Student: What is the target?

Tutor: It is a protein from Methylobacteriaceae containing a lysozyme inhibitor LprI N-terminal domain. The site is mostly helical and mixes hydrophobic side chains with charged ones.

Student: The target sequence is: MRYRRSLAALLLALPSAAPAAEGTCARDLLVAQSSQRVAIDRLEALGDNEADRCRGWRQHVDTMRRAATVYGRCLTGQERAERLAQVQGSEREFGELLRTRCRGK

The starting binder, a nanobody, is: QVQLVESGGGSVQAGGSLRLSCAASGYTFSINAMGWFRQAPGKEREGVAALSGSSGSTYYADSVKGRFTVSLDNAKNTVYLQMNSLKPEDTALYYCAAGQFLSPRGPFLEYFFYWGQGTQVTVSA

In silico complex, binder last:
């Protein structure tokens, strides 16, 4: 659907888009998406050492949290909702894993 | 909240077939793998078969390759495990599970956060 604009009209038919006034969302989105992919590879590479697993799970939660910040700031509409649900769901699930398996370390 | 309910277990003679079903409700975007685990008495729970929602990739344990098939019916929100050429060694409690991702090395137990109650499969000689 084409959007009408009155002022900075030309800039682009900006959709009902998230503001991109701060930082570069194009770059930040690529980094967030790449980080999600790398995070899965890191989980797969974890061995059986419990301390290493707990560190890896904490790293995963941090990666998901950072991605959520980018998606919340840089995306809108359905895409934002879907991406946030994915990374925030993963953050909650691994957060619970940390709480149950890594308490008291 | 994801809920998983298995059905289709039962008793069968060796060489027979069974089809397990897992009806899922409350699915979320954080889930991207579904699969089947089993646990025989006195043994550790093991991955049997799984599939990735995003890639369609599948995994099968070596002991079941060629005999078992995992599939998804999106219209019914149901995952199936078709089990053919059953052997007494396949006797176990079978669980449906859902998780974050499916590694090429298999479904790692700790990354499946939602579980059904299990359905018994008994294969007599």
């Amino acid at each position: 659907m084409r959007y009408r604009r009155s002022l900075a009209a030309l800039l682009l038919a900006l959709p009902s888009a998230a503001p991109a006034a701060e930082g570069t969302c194009a770059r930040d989105l690529l980094v967030a998406q790449s980080s999600q992919r790398v995070a899965i590879d890191r989980l797969e590479a974890l061995g059986d050492n419990e301390a290493d697993r707990c560190r890896g799970w904490r790293q995963h939660v941090d990666t998901m949290r950072r991605a959520a910040t980018v998606y919340g700031r840089c995306l809108t509409g359905q895409e934002r909702a879907e991406r946030l649900a994915q990374v925030q769901g993963s953050e909650r699930e691994f957060g619970e894993l940390l709480r149950t398996r890594c308490r008291g370390k | 909240q994801v809920q998983l309910v298995e059905s289709g277990g039962g008793s069968v003679q060796a060489g027979g077939s069974l089809r397990l079903s897992c009806a899922a409700s409350g699915y979320t975007f954080s889930i991207n793998a579904m699969g089947w685990f089993r646990q025989a008495p006195g043994k550790e729970r093991e991955g049997v078969a799984a599939l990735s929602g995003s890639s369609g990739s599948t995994y099968y344990a070596d002991s079941v390759k060629g005999r078992f098939t995992v599939s998804l019916d999106n219209a019914k929100n149901t995952v199936y495990l078709q089990m053919n050429s059953l052997k007494p060694e396949d006797t176990a409690l079978y669980y449906c599970a859902a998780g974050q991702f499916l590694s090429p090395r298999g479904p790692f137990l700790e990354y499946f956060f939602y579980w059904g109650q299990g359905t018994q499969v008994t294969v007599s000689a």

How should I read the results?

Tutor: None of these binders has been made or tested, so structures and outcomes alike are predictions. Numbering runs sequentially along each chain, not by an antibody scheme. Substitutions are in the nanobody, and the partners they touch are the target's. Each trial is compared with the parent sequence, the best design so far.

Student: The first trial is tyrosine 111 to isoleucine, in CDR3. The tyrosine rests against Leu43, Trp57 and Phe94, with hydrogen bonds to Trp57 and the Leu43 backbone.

Tutor: That is predicted to weaken binding greatly, and no reliable pose emerges. Isoleucine is shorter and has no hydroxyl, so it probably cannot span those partners.

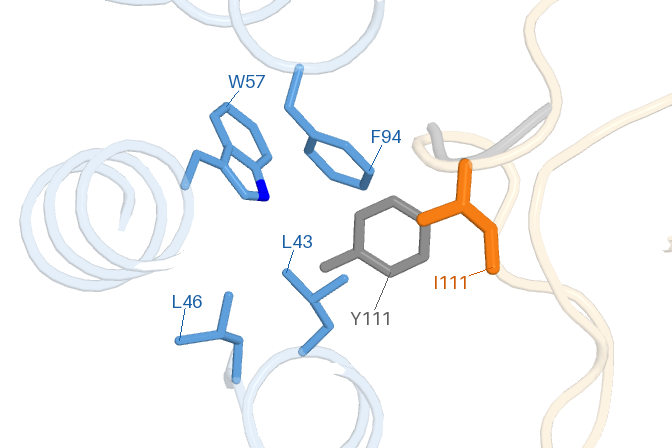
Tyrosine 111 to isoleucine, laid onto the parent's pose near Leu43, Trp57 and Phe94, with the old side chain gray, the new one orange and target residues blue. Throughout, dashed lines are the polar contacts of just the one model drawn; some don't hold up in repeat predictions, and the text doesn't count them.

Student: What about phenylalanine 113 to glycine? That CDR3 ring lies against Glu93, Phe94 and Leu97.

Tutor: The variant is a far poorer predicted binder, with an uncertain placement. Glycine presumably leaves that surface uncovered and loosens the loop.

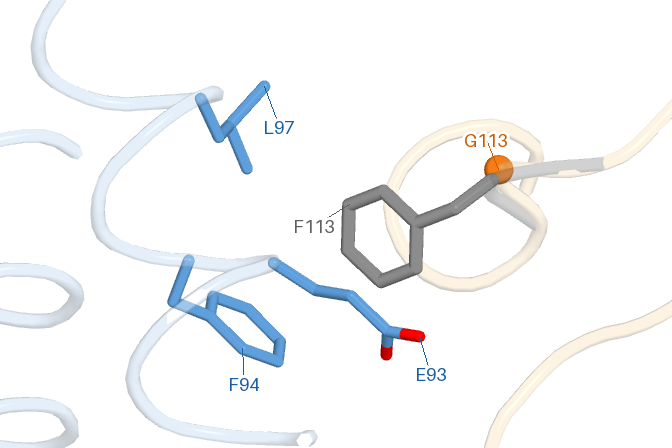
Phenylalanine 113 to glycine, overlaid on the parent's pose beside Glu93, Phe94 and Leu97.

Student: In CDR1, the nanobody's Ser30 touches Gly89 and hydrogen-bonds to Glu93. What does serine 30 to arginine do?

Tutor: It is predicted to weaken binding, and the pose is unresolved. Arginine could in principle pair with Glu93, but may be too long for a spot so close to the helix.

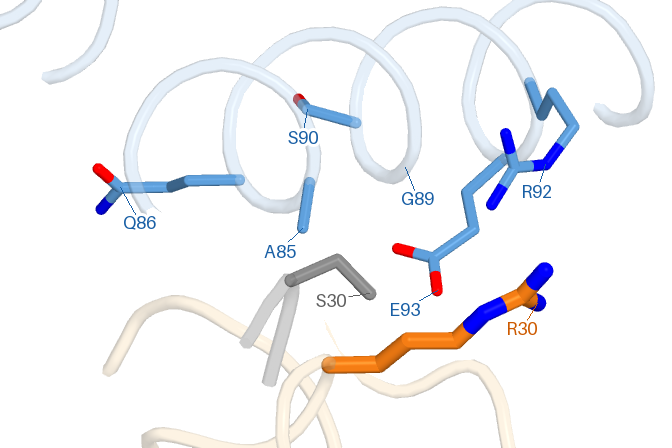
Serine 30 to arginine, overlaid on the parent's pose near Gly89, Arg92 and Glu93.

Student: And serine 30 to alanine, facing the same Gly89 and Glu93?

Tutor: This too is a poorer predicted binder without a dependable pose. Since alanine is small, bulk cannot explain both results; the shared loss of the hydroxyl may.

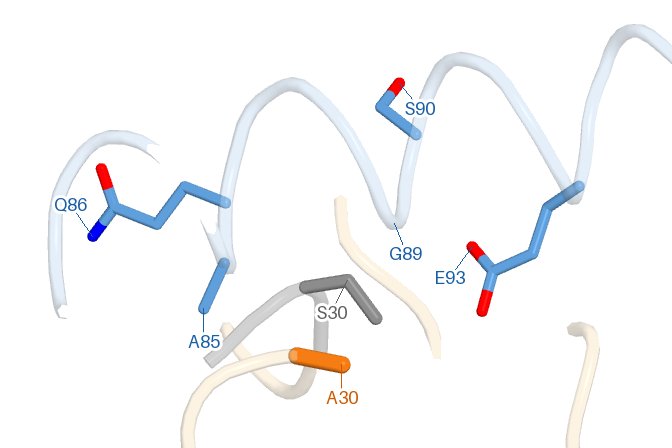
Serine 30 to alanine, near Gly89 and Glu93.

Student: Next is tyrosine 111 to methionine, replacing the ring against Leu43, Trp57 and Phe94.

Tutor: Binding is predicted to weaken sharply, with no trustworthy pose. Methionine is long and hydrophobic, but probably cannot replace a flat ring and its hydrogen bonds.

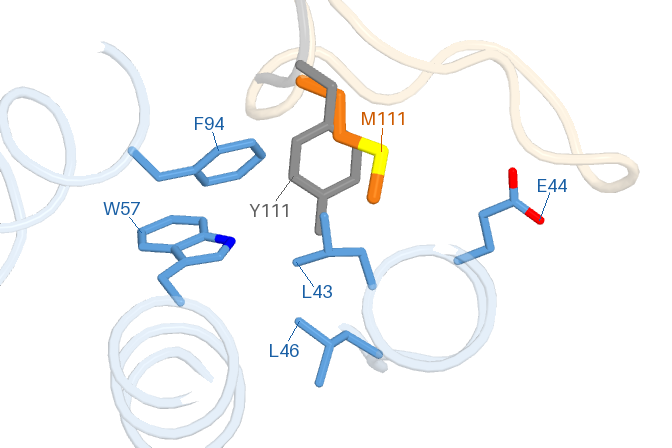
Tyrosine 111 to methionine, with Leu43, Trp57 and Phe94.

Student: How does phenylalanine 113 to tryptophan fare, where the ring meets Glu93, Phe94 and Leu97?

Tutor: It gives a much poorer predicted binder that cannot be placed reliably. Aromatic character seems insufficient, and the double ring may not fit.

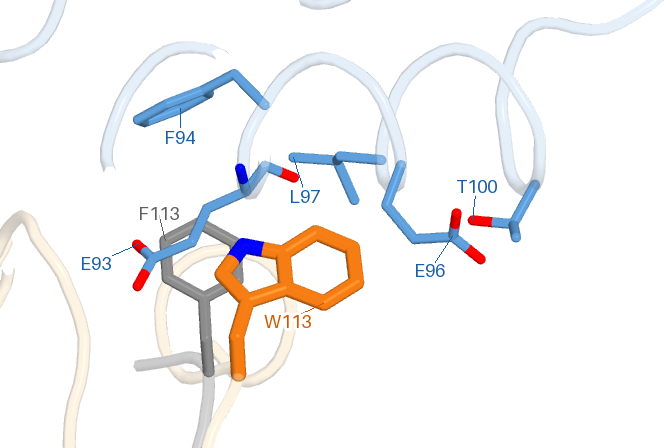
Phenylalanine 113 to tryptophan, beside Glu93, Phe94 and Leu97.

Student: Now serine 103 to phenylalanine, in CDR3. The serine only grazes Glu44.

Tutor: This is predicted to strengthen binding, and it becomes the parent sequence. The ring lies against Ile40, Leu43 and Glu44, probably covering hydrophobic surface that serine could not reach. Elsewhere in the nanobody, Phe101 gains contact with Phe94, Tyr111 reaches Leu97, and the Arg105 backbone hydrogen-bonds to Glu44.

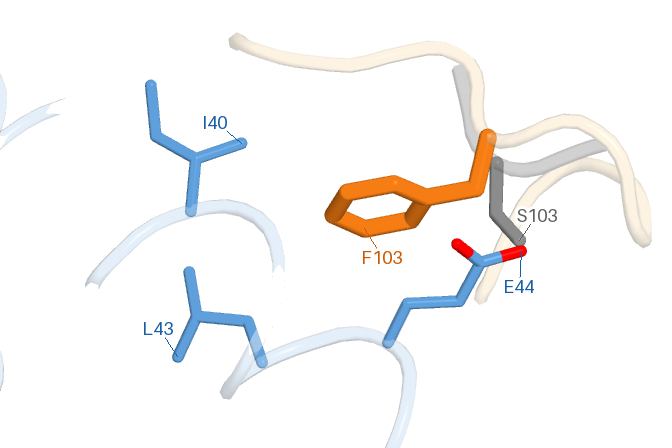
Serine 103 to phenylalanine, with Ile40, Leu43 and Glu44.

Student: In this parent, the nanobody's Phe113 touches Glu93 and Phe94. What happens with phenylalanine 113 to lysine?

Tutor: It is predicted to weaken binding greatly, leaving the pose in doubt. Any attraction to Glu93 apparently cannot repay the loss of a ring against Phe94.

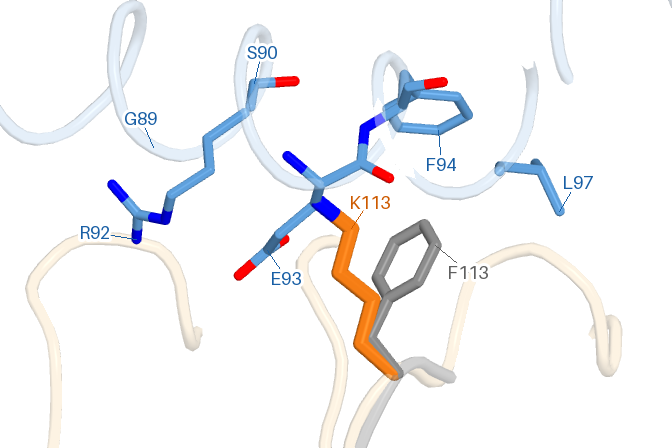
Phenylalanine 113 to lysine, overlaid on the parent's pose near Glu93, Phe94 and Leu97.

Student: And tyrosine 111 to valine? The tyrosine now touches Leu43, Trp57, Phe94 and Leu97, and keeps its hydrogen bonds.

Tutor: Valine makes a far poorer predicted binder, with no settled pose. Like isoleucine, it likely leaves a gap and unpaired polar groups.

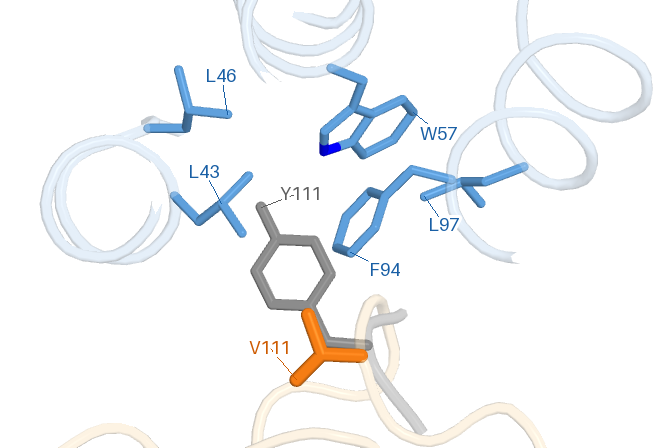
Tyrosine 111 to valine, overlaid on the parent's pose among Leu43, Trp57, Phe94 and Leu97.

Student: Then tyrosine 111 to histidine, among those same partners?

Tutor: Again binding is predicted to weaken greatly, and the placement is unclear. Histidine has a ring and can hydrogen-bond, but is probably too short and polar here.

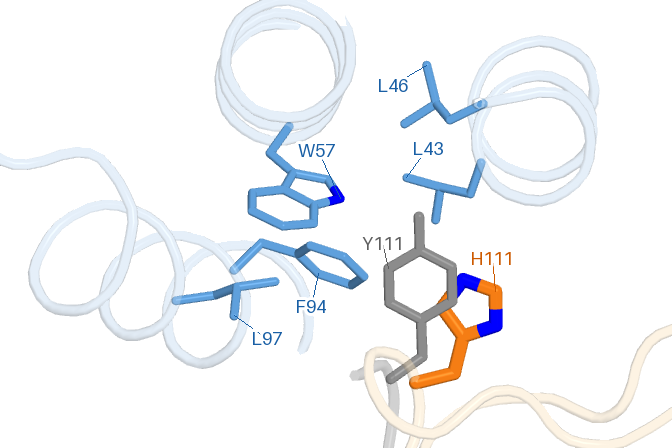
Tyrosine 111 to histidine, overlaid on the parent's pose among Leu43, Trp57, Phe94 and Leu97.

Student: What of phenylalanine 103 to histidine, where the ring covers Ile40, Leu43 and Glu44?

Tutor: It is a poorer predicted binder, and the pose moves. Histidine touches Glu44 and hydrogen-bonds to the backbones of Glu44 and Leu46, but leaves Ile40 and Leu43. The nanobody's Phe101 gains contact with Glu44, while its Arg105 loses hydrogen bonds and a salt bridge to that residue. The new polar contacts seem an inadequate trade.

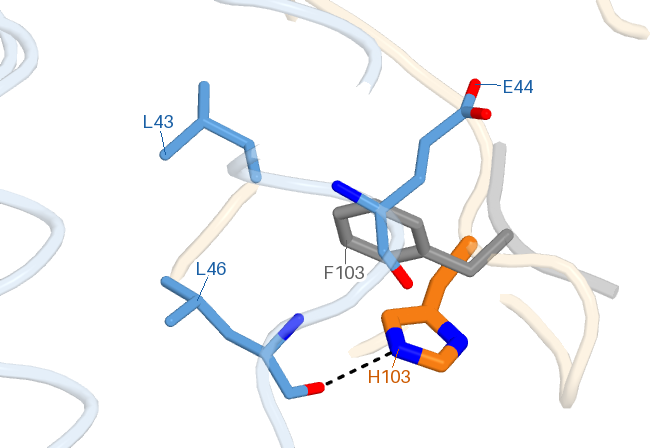
Phenylalanine 103 to histidine, with the parent laid onto the new pose near Leu43, Glu44 and Leu46.

Student: Next comes phenylalanine 113 to leucine, against Glu93 and Phe94.

Tutor: That is predicted to weaken binding substantially, and no clear pose results. Leucine is hydrophobic too, so the ring's flat shape probably matters.

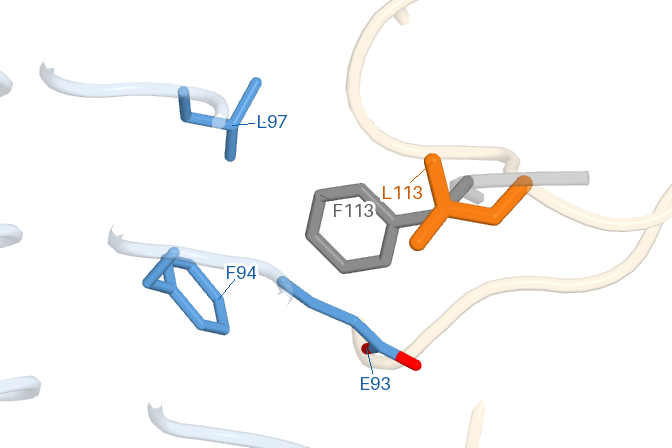
Phenylalanine 113 to leucine, beside Glu93, Phe94 and Leu97.

Student: And phenylalanine 101 to tyrosine? This CDR3 ring sits among Ile40, Leu43, His60 and Phe94.

Tutor: The result is a better predicted binder and the new parent sequence. Tyrosine keeps those contacts and adds a hydrogen bond to Ser90. The likely advantage is a hydroxyl that finds a partner without disturbing the ring's packing.

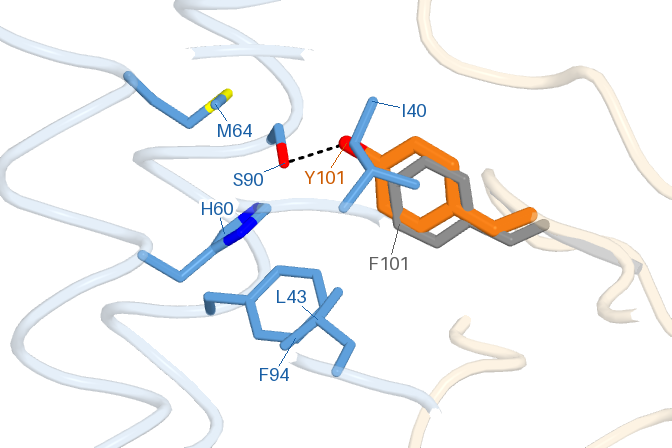
Phenylalanine 101 to tyrosine, with Ile40, Leu43, His60, Ser90 and Phe94.

Student: How about phenylalanine 113 to isoleucine, again starting from contacts with Glu93 and Phe94?

Tutor: Binding is predicted to weaken greatly. Isoleucine touches only Glu93, and the nanobody's Tyr111 loses Leu97. This suggests that the ring both covers Phe94 and supports its neighbor.

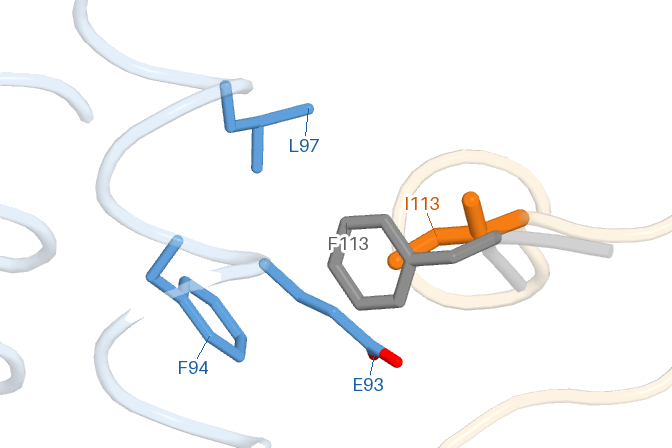
Phenylalanine 113 to isoleucine, beside Glu93, Phe94 and Leu97.

Student: Now tyrosine 111 to phenylalanine. The tyrosine contacts Leu43, Trp57, Phe94 and Leu97, hydrogen-bonding to Trp57 and the Leu43 backbone.

Tutor: It is a far poorer predicted binder. The ring keeps Phe94 and Leu97 but loses Leu43 and Trp57, hydrogen bonds included, although the nanobody's Pro104 now touches Glu44. Only the hydroxyl is removed, so it probably anchors the ring in place.

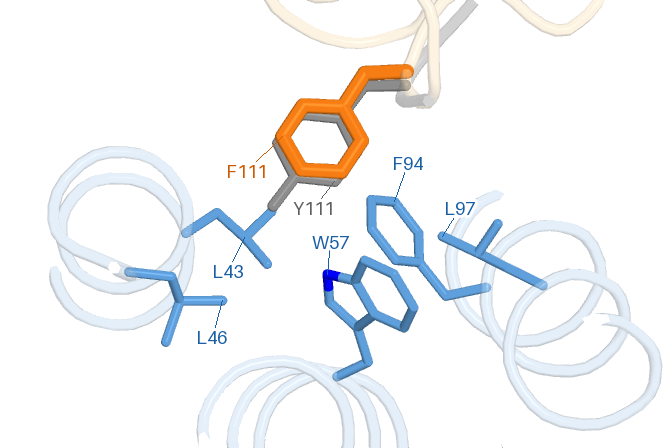
Tyrosine 111 to phenylalanine, among Leu43, Trp57, Phe94 and Leu97.

Student: What does glutamate 110 to threonine do? This CDR3 glutamate forms a salt bridge with Arg53.

Tutor: It is predicted to weaken binding sharply, and the pose becomes unreliable. Short, neutral threonine cannot make that bridge, which is the likely cost.

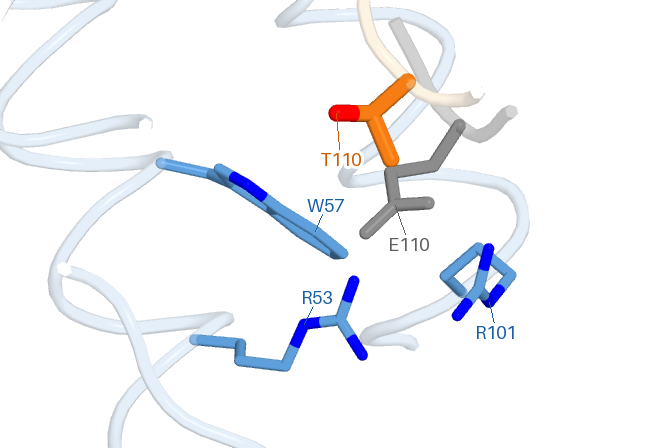
Glutamate 110 to threonine, overlaid on the parent's pose near Arg53, Trp57 and Arg101.

Student: Next is glutamine 100 to phenylalanine, also in CDR3. The glutamine touches Ser90 and Glu93, hydrogen-bonding to both and to the Gly89 backbone.

Tutor: This substitution is predicted to strengthen binding and is carried forward. The ring lies on Gly89, Ser90 and Glu93, and the nanobody's Tyr101 gains a hydrogen bond to His60. Glutamine's hydrogen bonds disappear, the nanobody's Ser30 loses Gly89 and Glu93, and its Tyr111 loses the bond to the Leu43 backbone. Glycine leaves a flat patch on a helix, and covering it with a ring plausibly outweighs those losses.

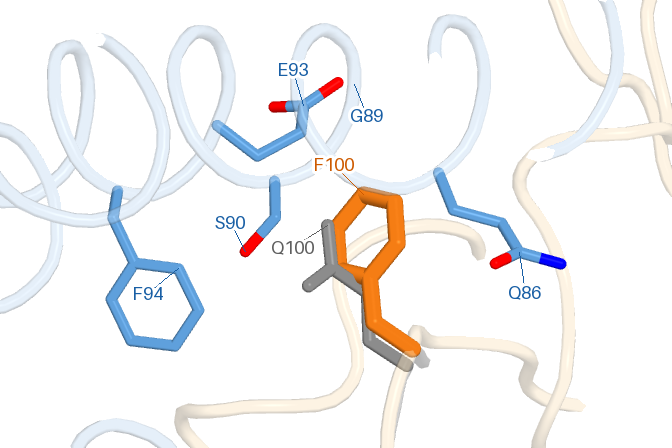
Glutamine 100 to phenylalanine, with Gly89, Ser90 and Glu93.

Student: And tyrosine 27 to leucine, in CDR1, where the tyrosine just brushes Ala85?

Tutor: It makes a better predicted binder and joins the parent sequence. Leucine has no lasting target contact, but the nanobody's Ile31 now meets Glu82, Ala85 and Gln86, while its Phe113 loses a contact with Leu97. The benefit may be indirect, through a rearranged CDR1.

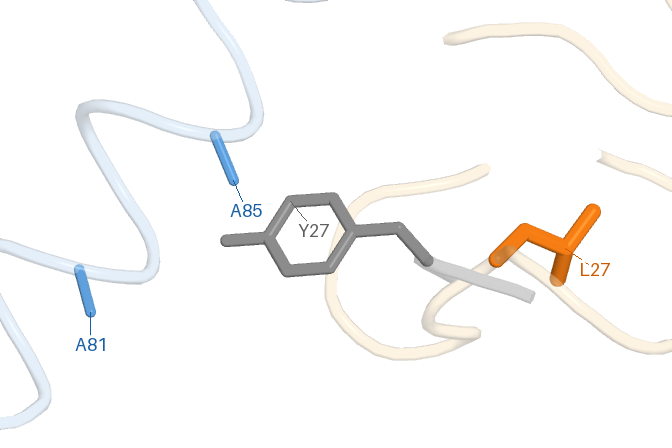
Tyrosine 27 to leucine, near Ala81 and Ala85.

Student: What about phenylalanine 103 to serine, restoring the starting residue where the ring covers Ile40, Leu43 and Glu44?

Tutor: That is predicted to weaken binding greatly, and the pose shifts. Serine only hydrogen-bonds to Glu44. The nanobody's Tyr101 trades His60 for Glu44, and its Ile31 loses Ala85. As with histidine, hydrogen bonding seems unable to replace hydrophobic cover here.

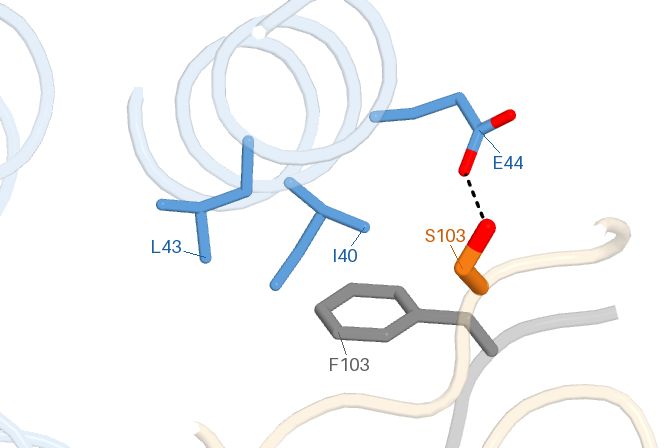
Phenylalanine 103 to serine, with Ile40, Leu43 and Glu44.

Student: Which design is best overall?

Tutor: The one combining Leu27, Phe100, Tyr101 and Phe103. It is a far better predicted binder than the start, with a confidently modelled interface.

Its sequence is: QVQLVESGGGSVQAGGSLRLSCAASGLTFSINAMGWFRQAPGKEREGVAALSGSSGSTYYADSVKGRFTVSLDNAKNTVYLQMNSLKPEDTALYYCAAGFYLFPRGPFLEYFFYWGQGTQVTVSA

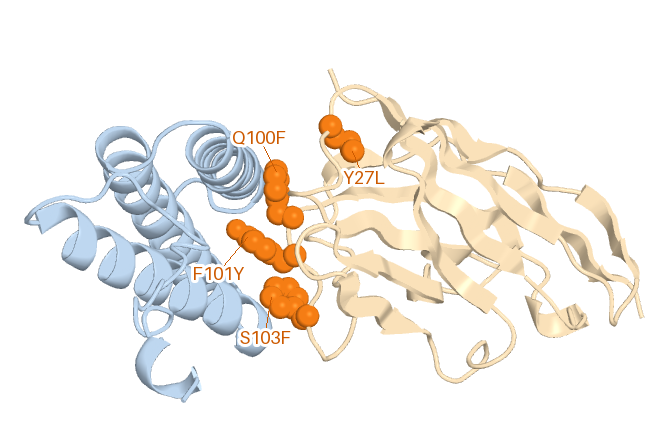
The whole final complex, with the target pale blue, the nanobody pale orange and the side chains that differ from the start as orange spheres.

Student: So what does this target want from a binder?

Tutor: The predictions favor a CDR3 rich in aromatic rings, each matched to its place. Phenylalanine suits position 100, over the target's Gly89, and position 103, over Ile40 and Leu43. Tyrosine suits 101, where it bonds to Ser90 and His60. Tyr111, bonded to the target's Trp57, and Phe113, against its Phe94, tolerate none of the replacements tried.

They also favor keeping glutamate at 110, which finally pairs with the target's Arg53 and Arg101. The nanobody's Arg105 bonds to Glu44 and its Tyr114 to Glu93, though neither is varied. In CDR1, leucine is preferred to tyrosine at 27, with Ile31 making the contact. Serine beats arginine and alanine at 30 in the starting design, but later leaves the interface.

The things to avoid are polar residues at 103, losing the ring or hydroxyl at 111, shrinking, enlarging or charging the side chain at 113, and removing the charge at 110.